Binder variants against the Ignisphaera aggregans nascent polypeptide-associated complex protein

Target, nascent polypeptide-associated complex protein: MLPINPRELQKQLKQLKRMGVKIESIENVERVSIEMKDKILVLNEPEVIVFEMGNQKIFYVTSQDIHEEAKTQEIVSKPSEKIEVGIKDEDVSFIAEYAGVSMDEAREALIEAQGDIARAIELIQQRRRTSE

Starting minibinder: SPKRRRVTVIIIPDDDGNATLYDDADGLKETLLESFKEKIENGEEVSIDVYMKDGRKITIYLKPVYLEDDDDAIIAYGKARIEEN

Predicted starting complex, target first:
Amino acid sequence: MLPINPRELQKQLKQLKRMGVKIESIENVERVSIEMKDKILVLNEPEVIVFEMGNQKIFYVTSQDIHEEAKTQEIVSKPSEKIEVGIKDEDVSFIAEYAGVSMDEAREALIEAQGDIARAIELIQQRRRTSE
Amino acid sequence: SPKRRRVTVIIIPDDDGNATLYDDADGLKETLLESFKEKIENGEEVSIDVYMKDGRKITIYLKPVYLEDDDDAIIAYGKARIEEN
Repeated sequence: MLPINPRELQKQLKQLKRMGVKIESIENVERVSIEMKDKILVLNEPEVIVFEMGNQKIFYVTSQDIHEEAKTQEIVSKPSEKIEVGIKDEDVSFIAEYAGVSMDEAREALIEAQGDIARAIELIQQRRRTSE
Repeated sequence: SPKRRRVTVIIIPDDDGNATLYDDADGLKETLLESFKEKIENGEEVSIDVYMKDGRKITIYLKPVYLEDDDDAIIAYGKARIEEN
């Protein structure tokens, strides 16, 4: 049984190589993301080591650059424009900063996008192209 | 700026589908534990995406069944399948 603890794994690397376990460092990993309930955990520029044992592959992933991204799910329940009052000030503020618009404009776009931040940003960008 | 949290993730995709996640960062372990616990209760999969710099993507779908709380890690046991594009 391979030890699962990362520190134990590192101590055993030389012994595993002597036992014929193939050990490969993957240098070209940009990021690893892990889906969680309400967010996505993103590990940037991780160190990834792969151990091959027969038909098994074990991925050892470490990172010092970790952040969380919001999971944007389309709400399939009939989102009436009148009832989509669940607009959060945090989302409005993000859109306003990202798109360079007022809070009022960001709120209008987010309401029109039925709470979808990416769609709201698209709507704002479309409006700016047309008005200019 | 203060040192950033570190997370160590160990993914063990095998024929039996076992996978293990480690976390050595303050507070992140509890967040992962809560999320995986809910996945177990709902019978849902966790998606773990590995993005290569050459554009390849490897996705590991873990359906956790049992969690073990280690000192500085969470060990998730369950079925895993690997998808490459």

Every structure and binding outcome here is a computed prediction, and none was measured.

The first mutant changed the binder's valine 7 to alanine, serine 35 to alanine and tyrosine 51 to glutamate. The predicted verdict was neutral for binding. In the first strand, Ala7 lost packing against target Leu43 but gained a backbone hydrogen bond to target Ser63. In the helix, Ala35 lost a hydrogen bond to the backbone of target Lys37. Glu51, in the third strand, kept the backbone pairing with target Glu30 and Arg31. The starting design remained the baseline.

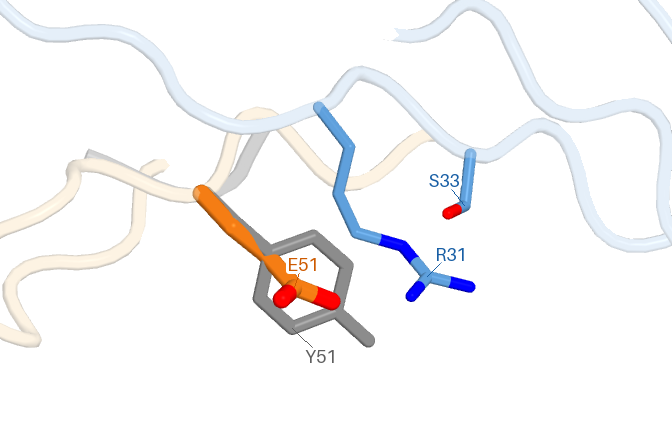
Tyrosine 51 to glutamate beside target Arg31 and Ser33, with the old side chain gray, the new one orange and target residues blue. In every panel, a dashed line is a polar contact in that particular model; some don't hold up in repeat predictions, and the text doesn't count them.

With valine 50 changed to isoleucine, the binder was predicted to be tighter than the baseline. This third-strand valine had rested against target Val29 and Val32. Isoleucine kept both and also reached target Phe59. Its extra carbon probably filled hydrophobic space while preserving the beta-branched shape that suits a strand. Ile50 was carried forward.

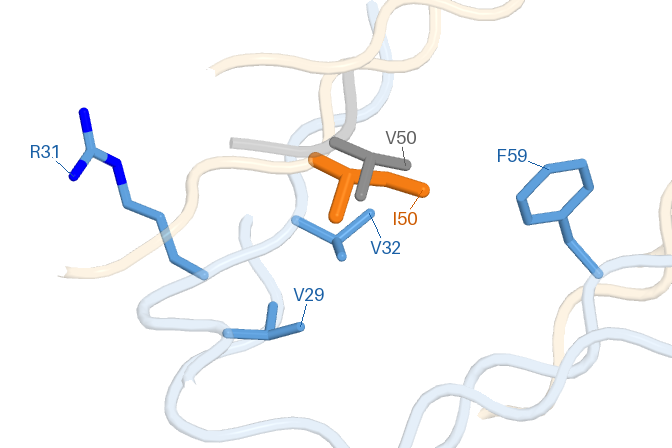
Valine 50 to isoleucine among target Val29, Arg31, Val32 and Phe59.

After changing arginine 4 to histidine and valine 7 to histidine, modeled affinity stayed level with the baseline. Arg4, in a loop, had only grazed target Gln64, and His4 had no steady partner. His7 kept contact with target Ser63 and Ile66 but lost Leu43. The pose shifted, with gains and losses of packing elsewhere that may have balanced out. Neither change was kept.

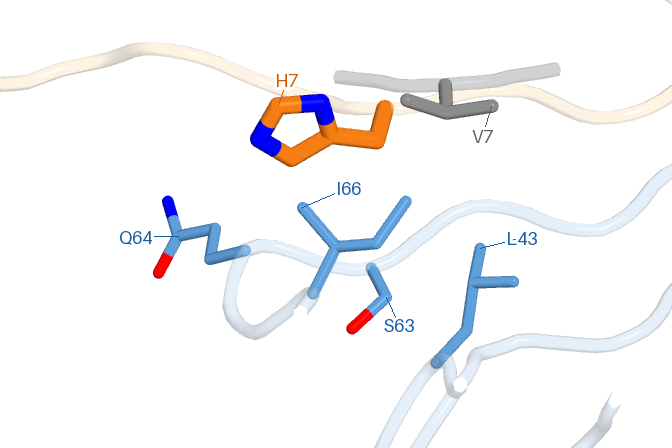
Valine 7 to histidine near target Leu43, Ser63 and Ile66.

For tyrosine 51 to glutamate with aspartate 70 to leucine, the prediction was an increase in binding. Glu51 kept its backbone pairing and added a salt bridge to target Arg31. In a loop, Asp70 had brushed target Ile4, while Leu70 made no steady contact. The first strand also sat in a different register, with binder Thr8 paired to target Lys57. The salt bridge is a plausible contributor, but Glu51 had not formed it in the neutral first mutant, so neither change can take sole credit. Both entered the baseline.

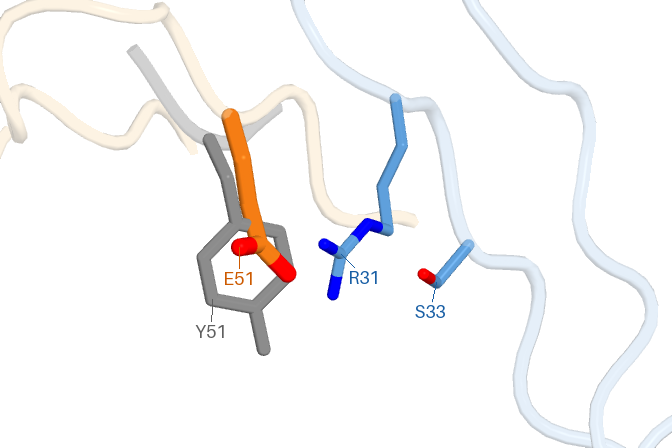
Tyrosine 51 to glutamate beside target Arg31 and Ser33, with the old binder laid onto the new pose.

The next mutant combined serine 35 to glutamate, glutamate 68 to glycine and alanine 73 to leucine. It was computed to be strongly destabilizing for binding. The pose shifted, and binder position 35 left target Met36 for Leu2, while loop residue Leu73 picked up target Ile4 and Leu9. Position 68 had no steady contact either way, though glycine may have weakened the binder's fourth strand. The new packing apparently did not make up for what was disturbed, and the mutant was dropped.

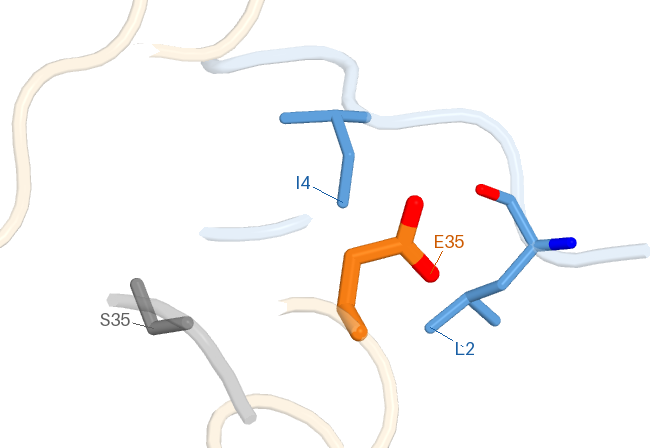
Serine 35 to glutamate near target Leu2 and Ile4, with the old binder laid onto the new pose.

Valine 7 to alanine, on its own, gave a binder expected to be looser than the baseline. In the baseline's register, Val7 lay against target Phe59. Alanine made no steady contact, and the pose shifted, costing binder Arg6 its backbone bond to target Lys57 and binder Arg5 its salt bridge to target Glu52. The first mutant may have tolerated alanine because its strand sat differently, leaving target Ile66 within reach. Val7 stayed.

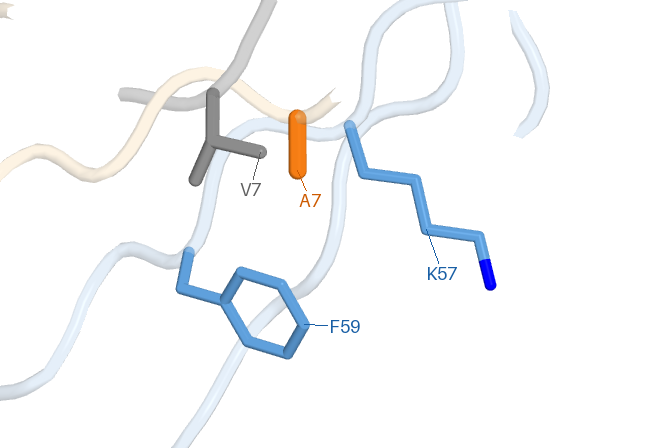
Valine 7 to alanine near target Lys57 and Phe59.

Changing isoleucine 60 to phenylalanine brought a large predicted loss in affinity. From the fourth strand, Ile60 had packed against target Phe59, the same ring that binder Ile50 touched. The mutant could not be placed reliably on the target, so there were no new contacts to interpret. A rigid aromatic ring may simply have been too bulky there. Ile60 was retained.

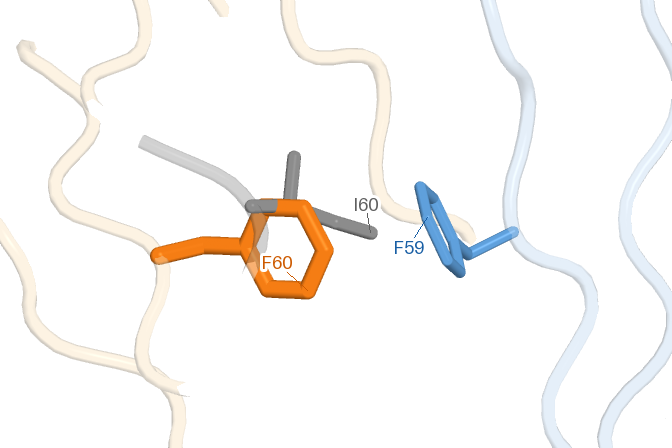
Isoleucine 60 to phenylalanine beside target Phe59.

For isoleucine 50 to tyrosine with glutamate 51 to tryptophan, computed binding decreased sharply. Ile50 had contacted target Val29, Val32 and Phe59, and Glu51 had paired with target Arg31, but the mutant gave no trustworthy bound model. Tyrosine may have crowded the hydrophobic patch, and tryptophan cannot form a salt bridge, although the two effects could not be separated. Both changes were discarded.

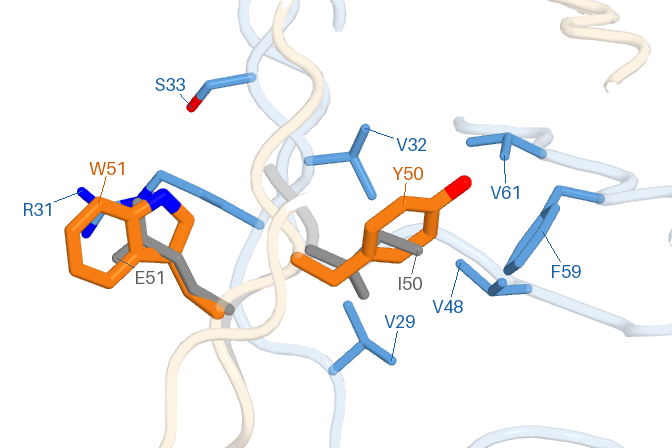
Isoleucine 50 to tyrosine and glutamate 51 to tryptophan, laid onto the earlier pose near target Val29, Arg31, Val32 and Phe59.

Arginine 6 to histidine, aspartate 14 to glutamine and methionine 52 to tyrosine were together predicted to destabilize binding. At opposite ends of the first strand, Arg6 and Asp14 had made backbone bonds to target Lys57 and Ser63, respectively. Both bonds went as the pose shifted, leaving His6 with glancing contacts and Gln14 against target Gln56. In the third strand, Tyr52 kept target Ile26 but lost Val29. Any of these losses could have mattered, and the baseline stood.

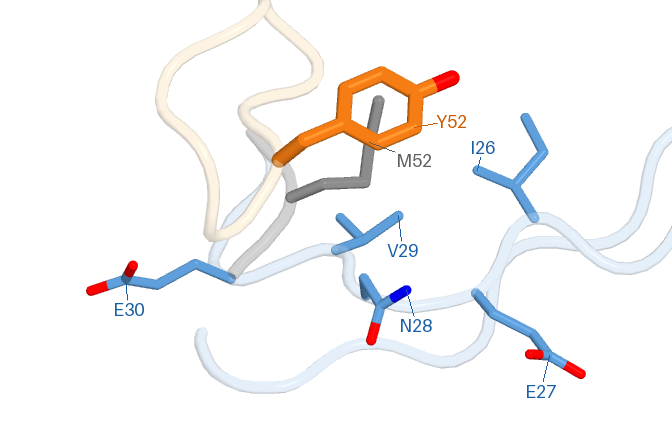
Methionine 52 to tyrosine beside the target stretch from Ile26 to Glu30.

With aspartate 15 changed to lysine, leucine 28 to tyrosine and leucine 70 back to aspartate, the binder was modeled as looser than the baseline. All three sat in loops. Lys15 lost a faint contact with target Gln64, Tyr28 kept leucine's packing against target Leu41, Ile66 and Glu68, and Asp70 only skimmed target Asn5 and Pro6. These small differences did not explain the loss. None of the changes was kept.

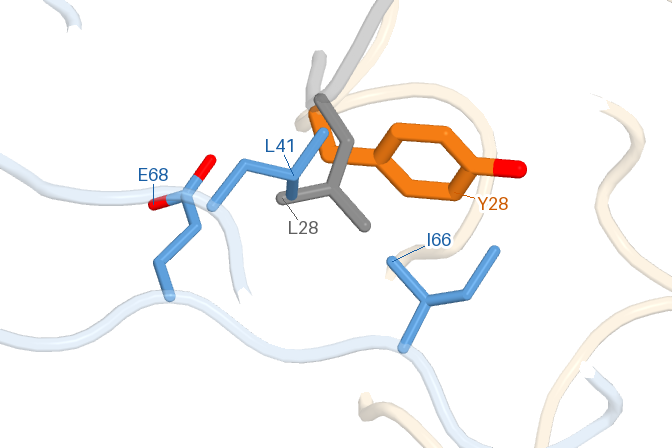
Leucine 28 to tyrosine against target Leu41, Ile66 and Glu68.

After proline 13 to isoleucine, aspartate 23 to isoleucine and leucine 28 to tyrosine, the binder showed a predicted gain in affinity. Pro13 had leaned on target Ile66, whereas Ile13 made a backbone hydrogen bond to target Lys57. The first strand returned to its earlier register, with binder Val7 against target Leu43 and Ile66. Ile23, in the second strand, just grazed target Ile34, and Tyr28 kept leucine's partners. Proline lacks a backbone NH, so replacing it plausibly extended the strand pairing, though no mutant tested that alone. All three changes joined the baseline.

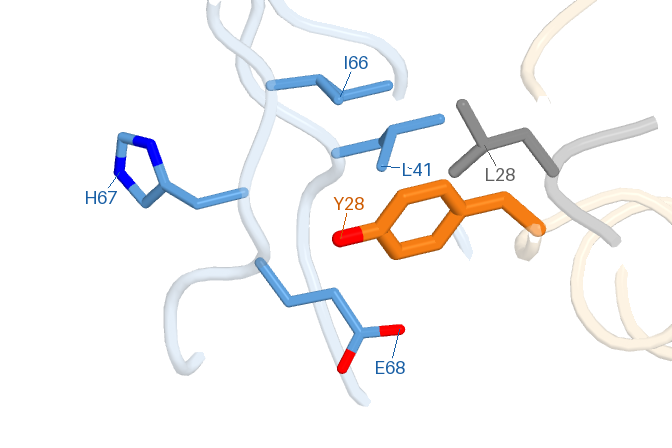
Leucine 28 to tyrosine near target Leu41, Ile66 and Glu68, with the old binder laid onto the new pose.

Serine 47 to arginine made no appreciable difference to predicted binding. This third-strand position kept its backbone bonds and packing with target Glu35 but lost serine's side-chain hydrogen bond. No salt bridge appeared despite the opposite charges, suggesting that the backbone did most of the work here. Ser47 stayed.

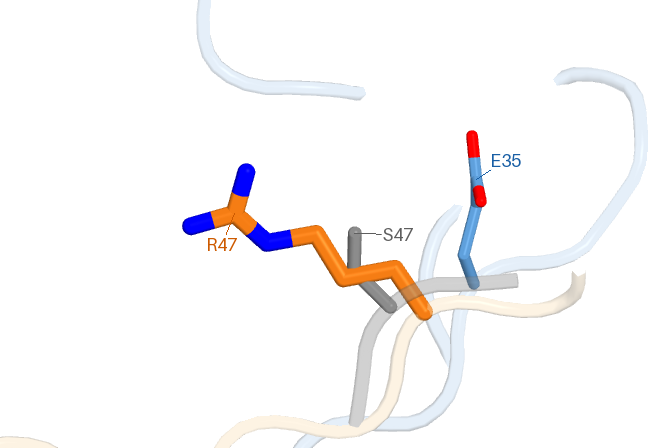
Serine 47 to arginine beside target Glu35.

For aspartate 15 to leucine with glutamate 38 to valine, the computed verdict was neutral for binding. Leu15 preserved aspartate's backbone bond and packing with target Asn55. On the helix, Val38 still touched target Lys37 but gave up the salt bridge, which may have been worth little, as is common for ion pairs near water. The baseline was unchanged.

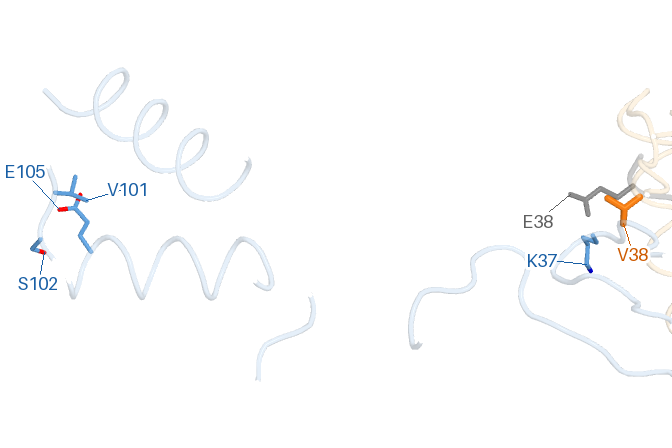
Glutamate 38 to valine with target Lys37, Val101, Ser102 and Glu105.

Changing isoleucine 13 to glutamine and lysine 53 to tyrosine gave a binder predicted to be on par with the baseline. Gln13 kept the backbone bond to target Lys57, consistent with this position needing a free backbone NH more than a particular side chain. In its loop, Tyr53 stayed paired with target Asn28, added packing against target Val29 and replaced the salt bridge to target Glu45 with a hydrogen bond. Neither change was adopted.

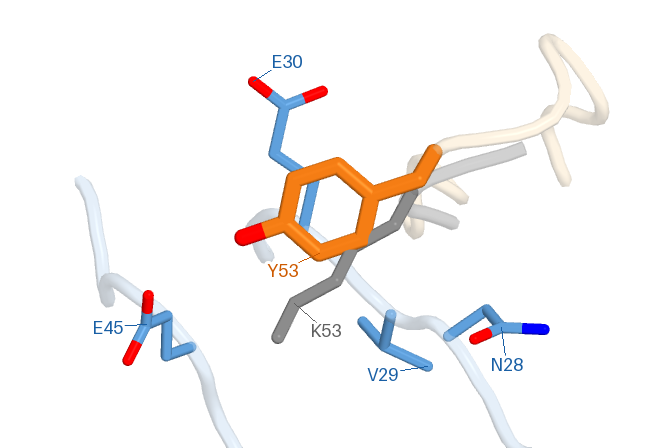
Lysine 53 to tyrosine among target Asn28, Val29, Glu30 and Glu45.

After isoleucine 10 to methionine, expected affinity matched the baseline. The longer first-strand side chain kept target Pro6 and Tyr60 and also reached Leu9 and Gln10 in the target's helix. The extra contact may have been offset by methionine's greater flexibility and weaker preference for strands. Ile10 was retained.

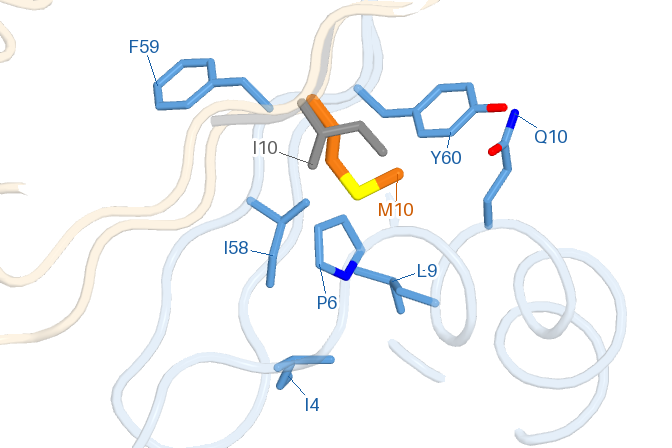
Isoleucine 10 to methionine near target Pro6, Leu9, Gln10 and Tyr60.

For isoleucine 12 to leucine, glutamate 38 to aspartate and aspartate 49 to glutamate, modeled binding was essentially unchanged. Leu12 stayed on target Ile58 while trading target Gln56 for Ile4. Asp38 kept the salt bridge to target Lys37, and third-strand Glu49 kept the backbone bond to target Ser33. Each swap preserved the side chain's character, which probably explains the tolerance. None was carried forward.

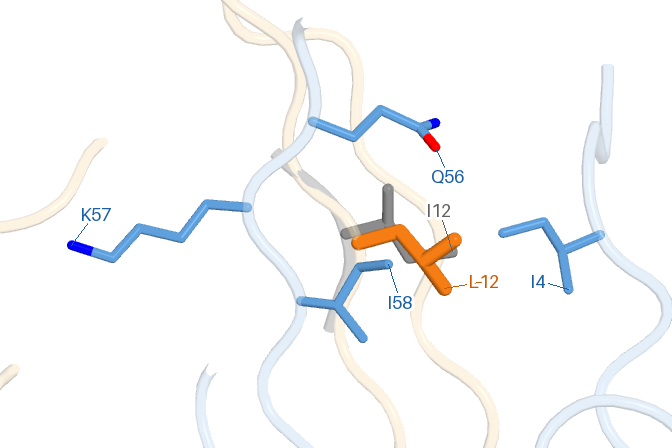
Isoleucine 12 to leucine near target Ile4, Gln56 and Ile58.

Threonine 8 to lysine was predicted to be neutral for binding. In the first strand, Lys8 kept packing against target Tyr60, lost target Thr62 and hydrogen bonded to target Gln10. Elsewhere, binder Arg5 gained a salt bridge to target Glu47, while binder Val9 and Phe36 came away from target Ile34. The exchange seems to have been about even, and Thr8 stayed.

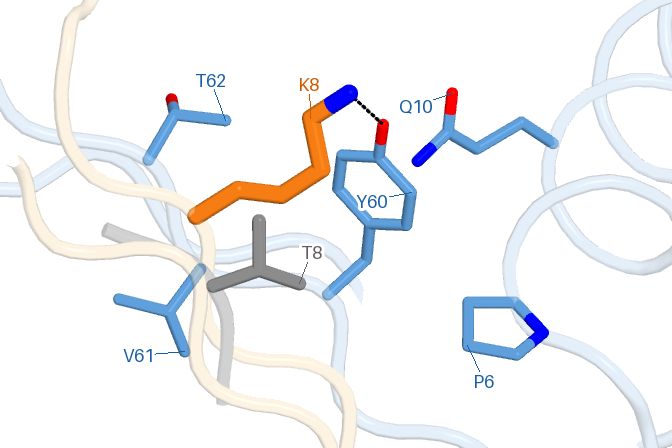
Threonine 8 to lysine near target Gln10, Tyr60 and Thr62.

With lysine 39 changed to aspartate, the binder was computed to be about as tight as the baseline. On the helix, Lys39 had formed a salt bridge with target Glu35 but also sat near the positive charge of target Lys71. Asp39 had no steady contact, so an attraction and a repulsion went together and may have canceled. The change was not kept.

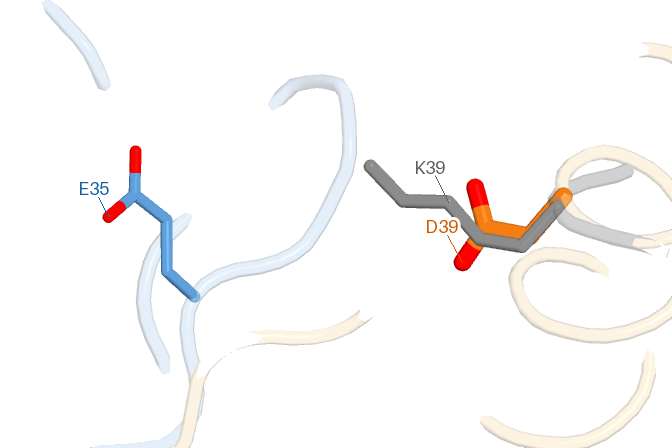
Lysine 39 to aspartate near target Glu35.

After tyrosine 28 to phenylalanine and glutamate 38 to valine, predicted affinity was at parity with the baseline. Phe28 covered the same target residues, Leu41, Ile66 and Glu68, suggesting that the hydroxyl was dispensable. Val38 again kept the packing against target Lys37 without the salt bridge. The baseline stayed as it was.

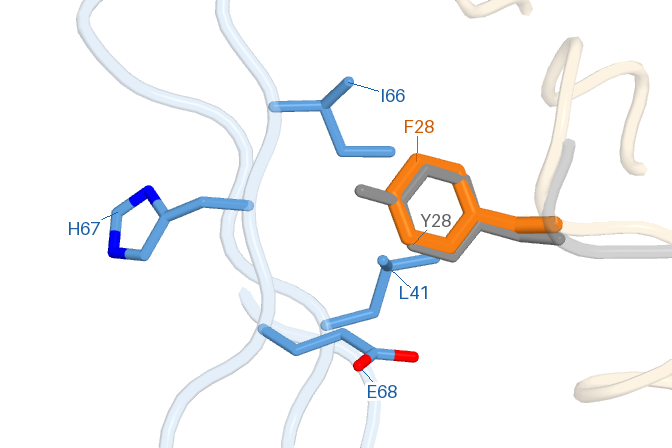
Tyrosine 28 to phenylalanine near target Leu41, Ile66 and Glu68.

The best design overall carried proline 13 to isoleucine, aspartate 23 to isoleucine, leucine 28 to tyrosine, valine 50 to isoleucine, tyrosine 51 to glutamate and aspartate 70 to leucine. It was predicted to bind far better than the start, with a confidently modeled interface.

Its sequence: SPKRRRVTVIIIIDDDGNATLYIDADGYKETLLESFKEKIENGEEVSIDIEMKDGRKITIYLKPVYLEDLDDAIIAYGKARIEEN

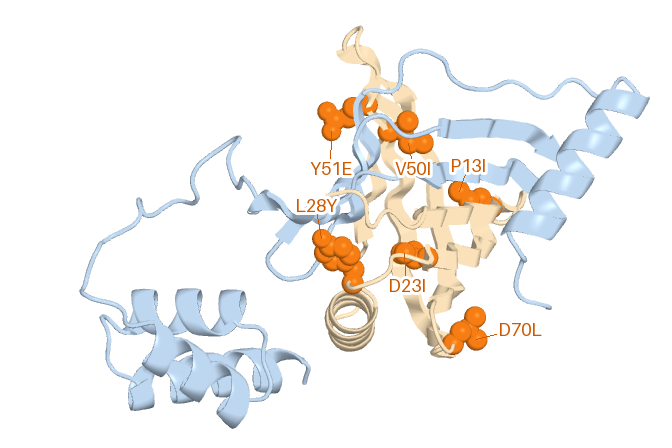
The whole final complex, with the target pale blue, the binder pale orange and side chains that differ from the start as orange spheres.

Against this target, the predictions favored a binder that paired backbones along two stretches. Binder positions 7 to 15 ran along target Ser63 to Asn55, and positions 47 to 53 along target Glu35 to Asn28. The favored design had no proline interrupting that pairing, and either isoleucine or glutamine appeared to serve at position 13.

The predictions also favored aliphatic side chains of the right size around target Phe59. Isoleucine at binder position 50 was the only gain traced to a single change, and isoleucine at 60 fared far better than phenylalanine. Binder Ile11 and Ile82 shared that patch. Further packing came from binder Val7 and a large side chain with a nonpolar face at 28, both against target Ile66, and from the binder's helix against target Met36. Glutamate at 51, facing target Arg31, and leucine at 70 were favored as a pair, though the contacts showed no clear role for the leucine.

Charge at binder positions 15, 38, 39, 47 and 53 made little predicted difference in the final background. The predictions argued against phenylalanine at 60 and, where the strand placed it by target Phe59, alanine at 7. Aromatic replacements at 50 or 52 and glutamate at 35 also deserve caution, although each lost ground only in company with other changes.